Side-chain preferences of a minibinder against a Porphyromonas transposase IS200-like protein

The binder covers a surface of the Porphyromonas transposase IS200-like domain-containing protein made up of an exposed strand and the helices that flank it. The third strand of the 68-residue minibinder pairs with that target strand, and its helix lies against one of the target helices. Nothing here has been tested in the laboratory: all structures and effects on binding are computed.

Target sequence: MEYNRNTYFSAFYHIVFSTKDRQRFLEGDLKTNILRYMVAFVKNNHAHLIIVNGMPDHIHMLIHVSSPSFLMSDFVRELKKSTNKVLNQNYGFGGKFKWQSGYYVQSLGRSQVDSCYHYIQDQELHHRSMSFDDEWDAIMKGISKDETVLAEKQ

Starting binder sequence: MIKVKYEMYPYPLDGKEYYKGSMLIEDKSRGLFMASVKISDNKKDLKEFEKRENKFAKKAEKAYKKEE

Modelled complex:
């Protein structure tokens, strides 16, 4: 392992992905167990967890990466593959559980990390008045529009 | 009832001593599980992290009870 005391790499990522067709599979003990599995997965796959939380139909994760060799696409693909296997083998889905193809990733500056943390932490409160489809639509519409709005809120 | 588990331990990095706080907030009956981590070179920051997360857990318990 080549490690250089003078090399510094620091990246923060907000990652969101959902169940196939927004089906509410992630409830009760199943949800807690799969999120616990994800905690171990992050530790074992070259990332440092900041927070993970989830709703019955989607997952929010905030990670810190200190290795420039980290590949986001490999990370998410293997995370989805591994958790898909666990869910189908251990929780009676019989091969029916699937994640929706695709995911959202946003890189964050250090000053944005705390606000993202609290957004992820408060997911159940946010979704009492807003579905994941509404949240996803707002994110996608706001990528060009929210750049101005986000700047105003800062 | 929402249960909070917190651990803090040394986390040396690049020859400097950091501390790592690991937090679990869980209530299986409500399907609640959150895991979070904070790293700092100052133990006071980790004590404040624990305090903040305990406060969040109390707020969450109140919100759940209002709806039950």
């Amino acid at each position: 392992m080549e490690y250089n005391r003078n090399t510094y790499f620091s990246a923060f990522y907000h990652i969101v992905f959902s169940t196939k067709d927004r089906q509410r599979f992630l409830e009760g003990d199943l949800k807690t167990n799969i999120l616990r599995y994800m905690v171990a997965f992050v530790k074992n796959n070259h990332a440092h967890l900041i927070i993970v939380n989830g709703m019955p139909d989607h997952i929010h994760m905030l990670i810190h990466v200190s290795s420039p060799s980290f590949l986001m696409s490999d990370f998410v693909r293997e995370l989805k593959k591994s958790t898909n296997k666990v869910l189908n083998q251990n929780y009676g889905f019989g091969g029916k559980f699937k994640w929706q193809s695709g995911y959202y990733v946003q890189s964050l500056g250090r000053s944005q990390v705390d606000s993202c943390y609290h957004y992820i932490q408060d997911q159940e409160l946010h979704h009492r008045s807003m579905s994941f489809d509404d949240e996803w639509d707002a994110i996608m519409k706001g990528i060009s529009k929210d750049e101005t709005v986000l700047a105003e809120k800062q | 009832m929402i249960k909070v588990k917190y651990e803090m331990y040394p986390y040396p990095l690049d020859g400097k001593e950091y501390y790592k706080g690991s937090m679990l907030i869980e209530d299986k009956s409500r399907g609640l599980f959150m895991a979070s981590v904070k790293i700092s070179d100052n133990k006071k920051d980790l004590k404040e992290f624990e305090k903040r997360e305990n406060k969040f857990a109390k707020k969450a318990e109140k919100a759940y009870k209002k709806e039950e």

Each mutant is made from, and compared with, the current lead, which is initially the starting design.

The first mutation, F56→Q, replaces a ring in the binder helix that rests against target Q121. It is expected to hurt. The modelled pose is too uncertain to read new contacts from, so lost aromatic packing is only a possible cause.

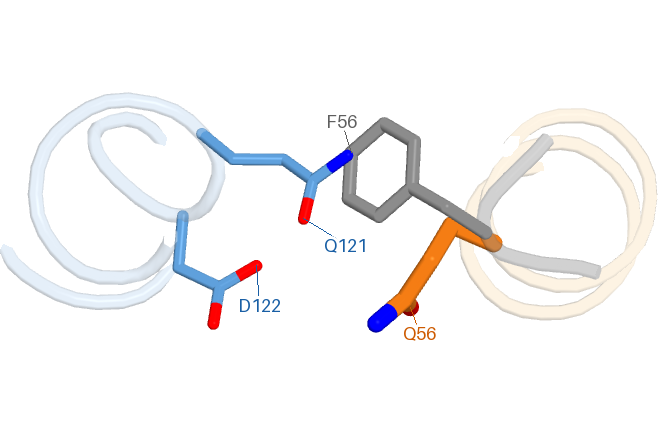
F56→Q is shown with target Q121 and D122, with the old side chain gray, the new one orange and target residues blue. Each close-up shows one of several predicted models, with close polar atoms joined by dashes; a bond that most other predictions lack is treated as absent in the text.

G31→A adds a methyl group in the binder's third strand, where the glycine backbone hydrogen-bonds to target K31. The mutant is a poorer predicted binder. No reliable pose emerges, but the site may need glycine's small size or backbone flexibility.

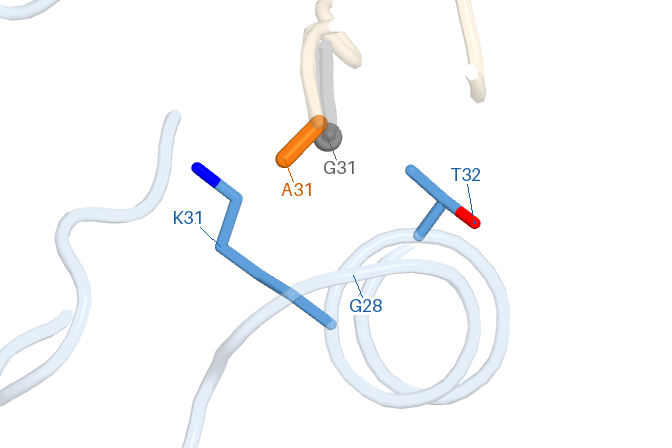
G31→A is shown with target G28, K31 and T32.

E53→W alters a helix residue that hydrogen-bonds to target Y117 and Q121 and lies against Y117. The change is computed to be unfavorable. Tryptophan touches target I51, Y117 and Q121 and still bonds to Y117, but the Q121 hydrogen bond is gone, as is a salt bridge from binder R52 to target D114. The added packing apparently does not repay these polar losses.

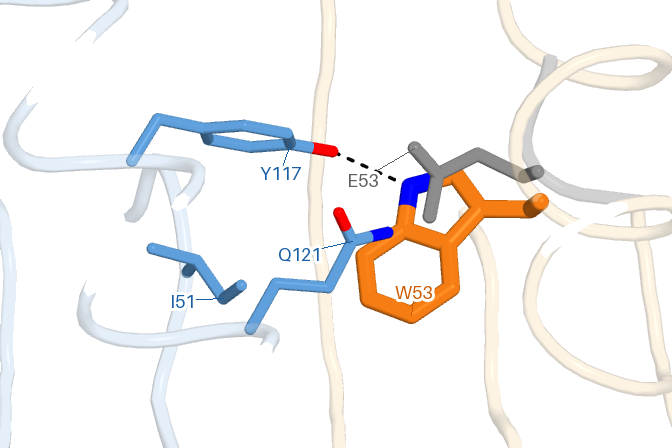
E53→W is shown with target I51, Y117 and Q121.

V37→S replaces a strand valine that touches target L49 and pairs, backbone to backbone, with target I50. This mutant is predicted to bind better and becomes the current lead. Serine keeps the pairing and adds a hydrogen bond to the L49 backbone, which probably secures this end of the strand.

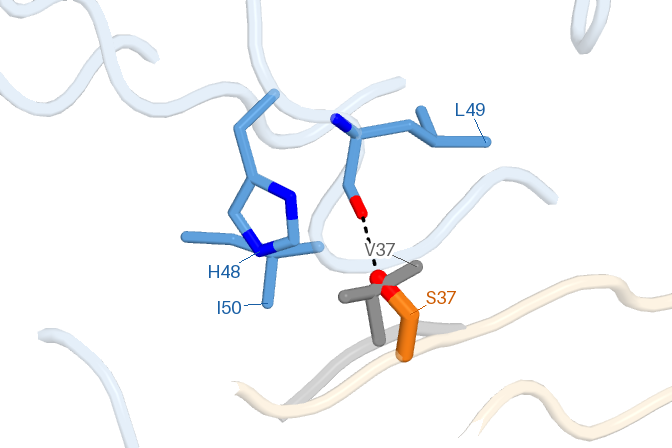
V37→S is shown with target H48, L49 and I50.

In the same strand, M34→H changes a residue lying against target I51, N53 and Q121. It is predicted to be harmful. Histidine retains N53 and Q121 but loses I51, suggesting that a polar ring suits that hydrophobic neighbor poorly. Binder Y64 also loses its hydrogen bond to target E124.

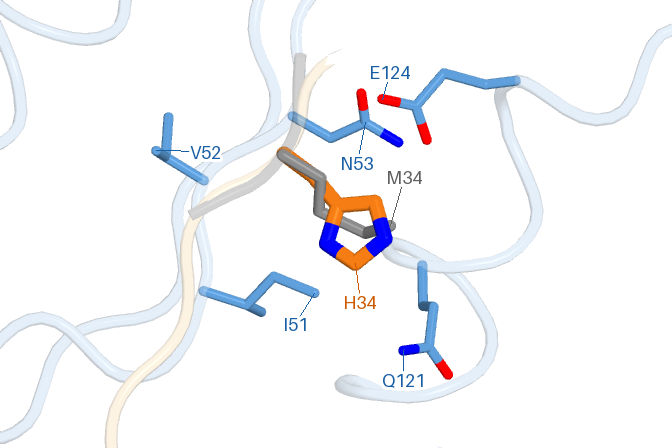
M34→H is shown with target I51, N53 and Q121.

F33→Y adds a hydroxyl to the strand's ring that sits on target T32, L35 and R36. The mutation is predicted to be harmless but no real gain, and the current lead keeps F33. Tyrosine holds the same contacts and also reaches target V39, so the shared ring seems to be what matters.

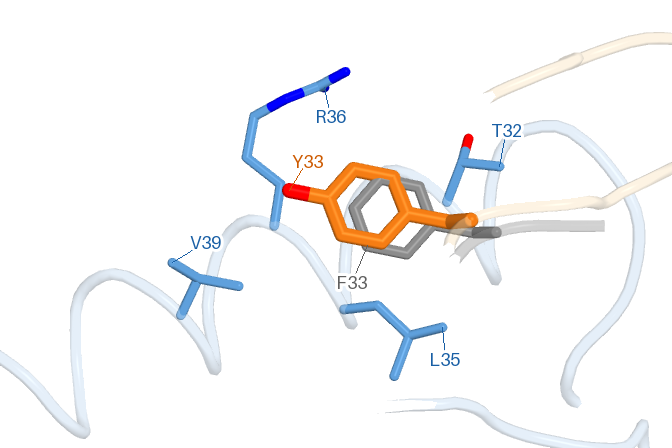
F33→Y is shown with target T32, L35, R36 and V39.

A60→L enlarges a helix residue that only grazes target L125. It is expected to help, and it joins S37 in the current lead. Leucine settles against target E124 and L125, likely filling space that alanine leaves open, and binder E67 gains packing against target R128.

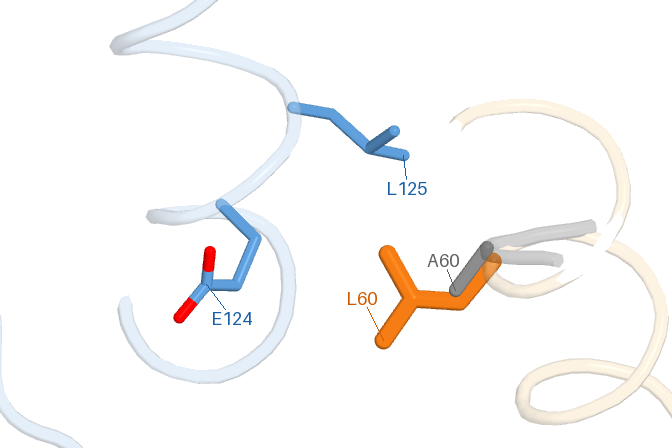
A60→L is shown with target E124 and L125.

Farther along the helix, Y64→N removes a tyrosine that hydrogen-bonds to target E124 and leans on target R128. The result is a poorer predicted binder. Asparagine trades these contacts for a hydrogen bond to R128, while binder R30 comes close to that same arginine. Shorter reach and charge repulsion may both contribute.

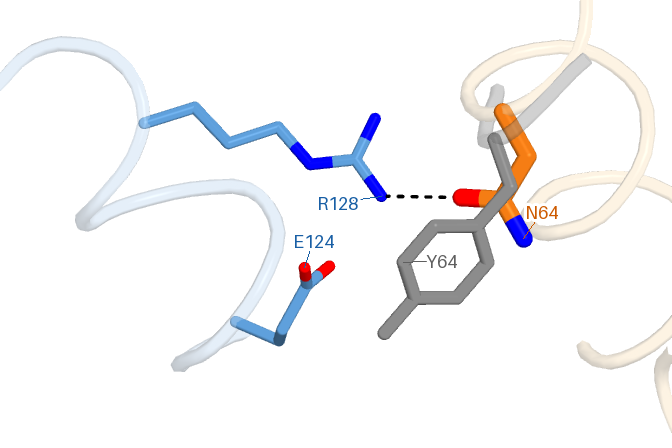
Y64→N is shown with target E124 and R128.

S37→M replaces the serine that hydrogen-bonds to the backbones of target L49 and I50. The mutation is computed to be unfavorable. Methionine keeps only the main-chain pairing with I50, which supports the idea that the serine hydroxyl is the useful feature here.

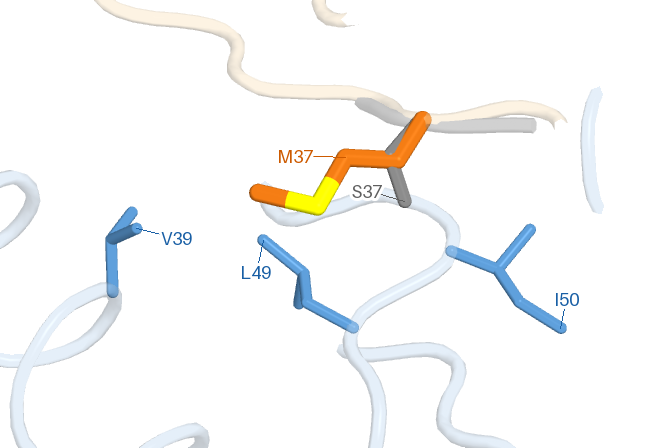
S37→M is shown with target V39, L49 and I50.

F49→V shrinks a helix residue in marginal contact with target Y117. The mutant is predicted to bind worse. Valine makes no consistent contact with the target, and the bond between binder Y64 and target E124 disappears. The local contacts explain little, though the ring may help position the binder helix.

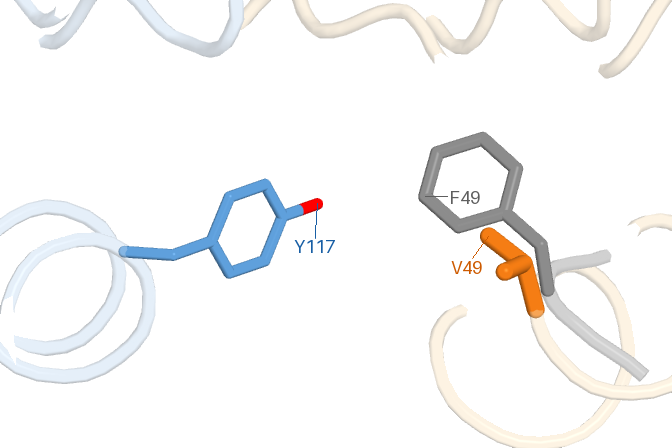
F49→V is shown with target Y117.

L60→Y puts an aromatic ring where leucine meets target E124 and L125. This is expected to hurt greatly. Tyrosine touches E124 but not L125, and binder L32 and Y64 both lose their contacts with E124. The ring is probably too bulky for a space that leucine fits.

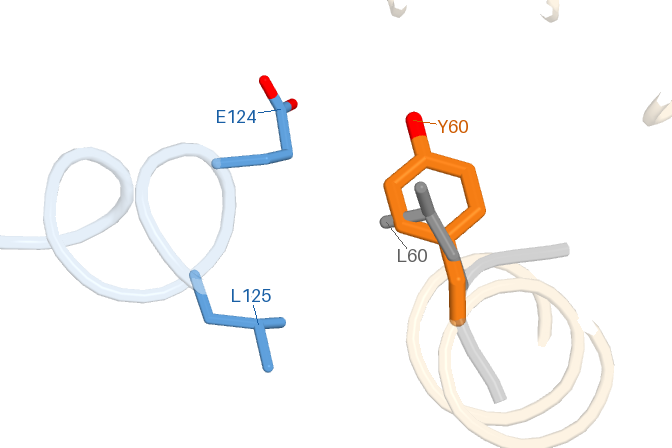
L60→Y is shown with target E124 and L125.

M34→I returns to the methionine lying against target I51, N53 and Q121. The change is computed to be favorable and is carried forward with S37 and L60. Isoleucine gives up Q121 but keeps N53 and, unlike histidine, I51. With no new contact, the gain may reflect the preference of β-branched residues for strands.

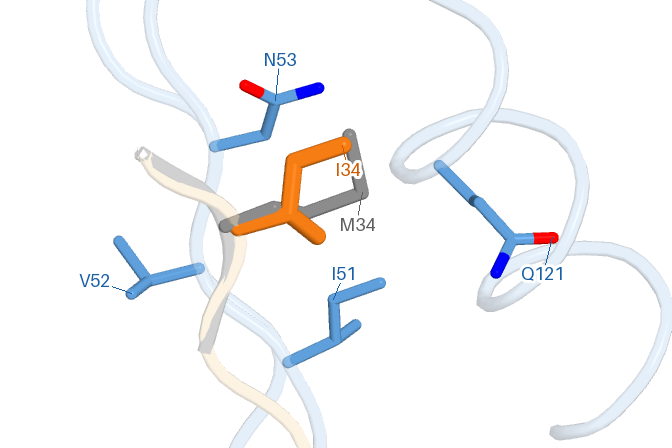
M34→I is shown with target I51, V52, N53 and Q121.

G31→R places a long, charged side chain on the residue whose backbone bonds to target K31. The mutant is a much poorer predicted binder. Yet arginine keeps that bond, touches target E27 and G28, and forms a salt bridge with E27. These contacts do not explain the result; as with alanine, the cost may lie in losing a backbone shape that glycine allows.

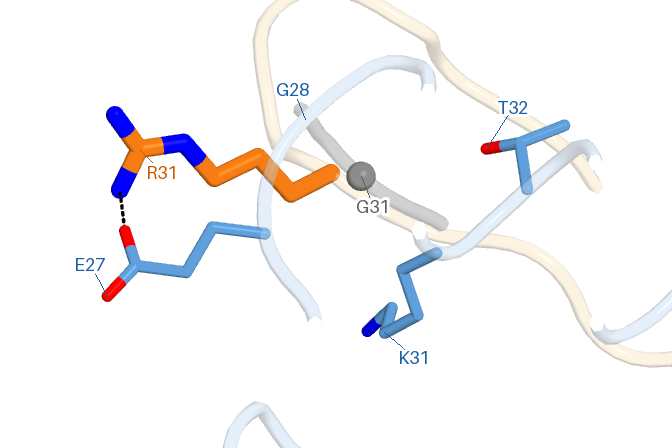
G31→R is shown with target E27, G28, K31 and T32.

F56→R exchanges the ring resting on target Q121 for a positively charged side chain. It is predicted to be very harmful. Arginine still lies against Q121, hydrogen-bonds to it and forms a salt bridge with target D122, although binder F33 loses touch with target V39. Together with the glutamine mutant, this suggests that polar contacts cannot stand in for a hydrophobic ring here.

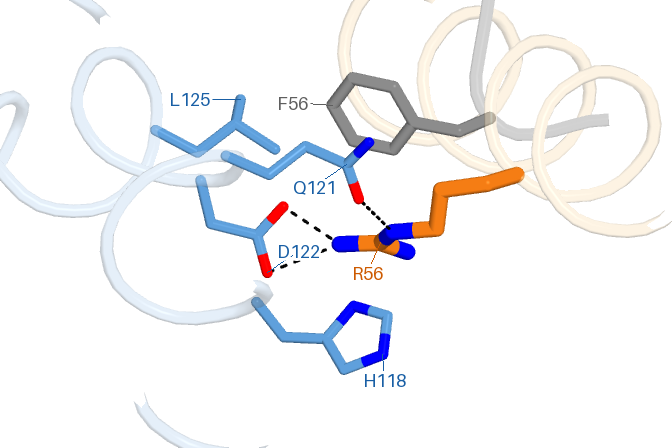
F56→R is shown with target H118, Q121, D122 and L125.

K59→M removes the charge from a helix residue that just brushes target L125. The mutant is predicted to bind far worse. Methionine touches L125 just as lightly, so the contacts offer no explanation. One possibility is that lysine complements the acidic residues of this target helix from a distance.

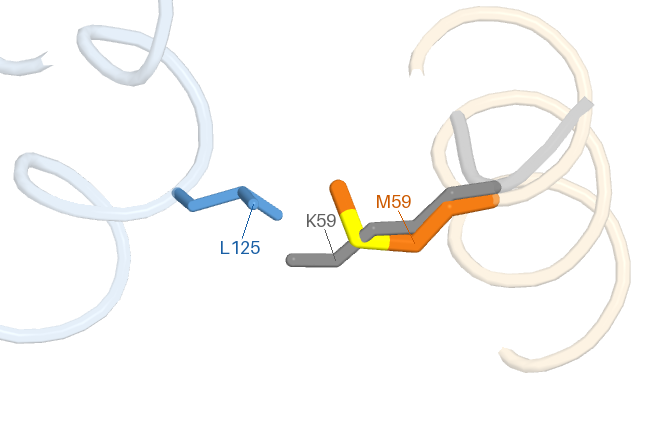
K59→M is shown with target L125.

F33→I replaces the ring that, in the current lead, spans target T32, L35, R36 and V39. The mutation is expected to hurt. Isoleucine contacts target K31, T32 and L35 but misses R36 and V39, probably because it lacks the reach of phenylalanine or tyrosine.

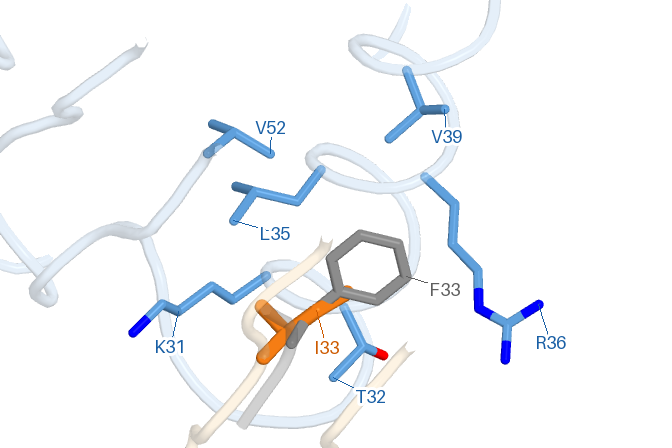
F33→I is shown with target K31, T32, L35, R36 and V39.

The best design overall combines V37→S, A60→L and M34→I. It is predicted to bind far better than the starting design, and its interface is modelled with confidence.

Final binder sequence: MIKVKYEMYPYPLDGKEYYKGSMLIEDKSRGLFIASSKISDNKKDLKEFEKRENKFAKKLEKAYKKEE

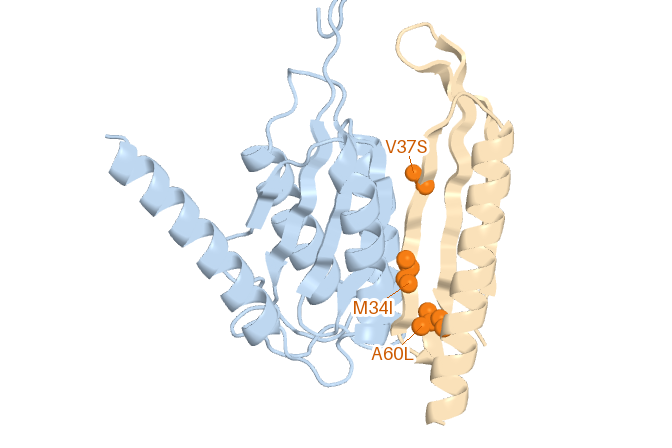
The final complex is shown with the target pale blue, the binder pale orange and the side chains that differ from the start as orange spheres.

The predictions favor a binder whose strand pairs with the target's, through backbone hydrogen bonds from binder A35 and S37 to target V52 and I50. Along that binder strand they favor glycine at 31, an aromatic ring at 33 to cover target T32, L35, R36 and V39, and isoleucine at 34 against target I51 and N53. Position 37 does best with a small hydroxyl side chain, which in the final model bonds to target H48 as well as the L49 backbone.

On the binder helix, the predictions favor glutamate at 53 for hydrogen bonds to target Y117 and Q121, phenylalanine at 56 against Q121, and a medium-sized aliphatic residue at 60 against target L125. They also favor keeping binder F49, K59 and Y64, although these are not prominent contacts in the final model. They argue against adding a side chain at 31, removing the ring at 33, placing polar residues at 34 or 56 or hydrophobic ones at 37, and introducing large rings at 53 or 60. A new salt bridge alone is no reason to expect better binding on this surface.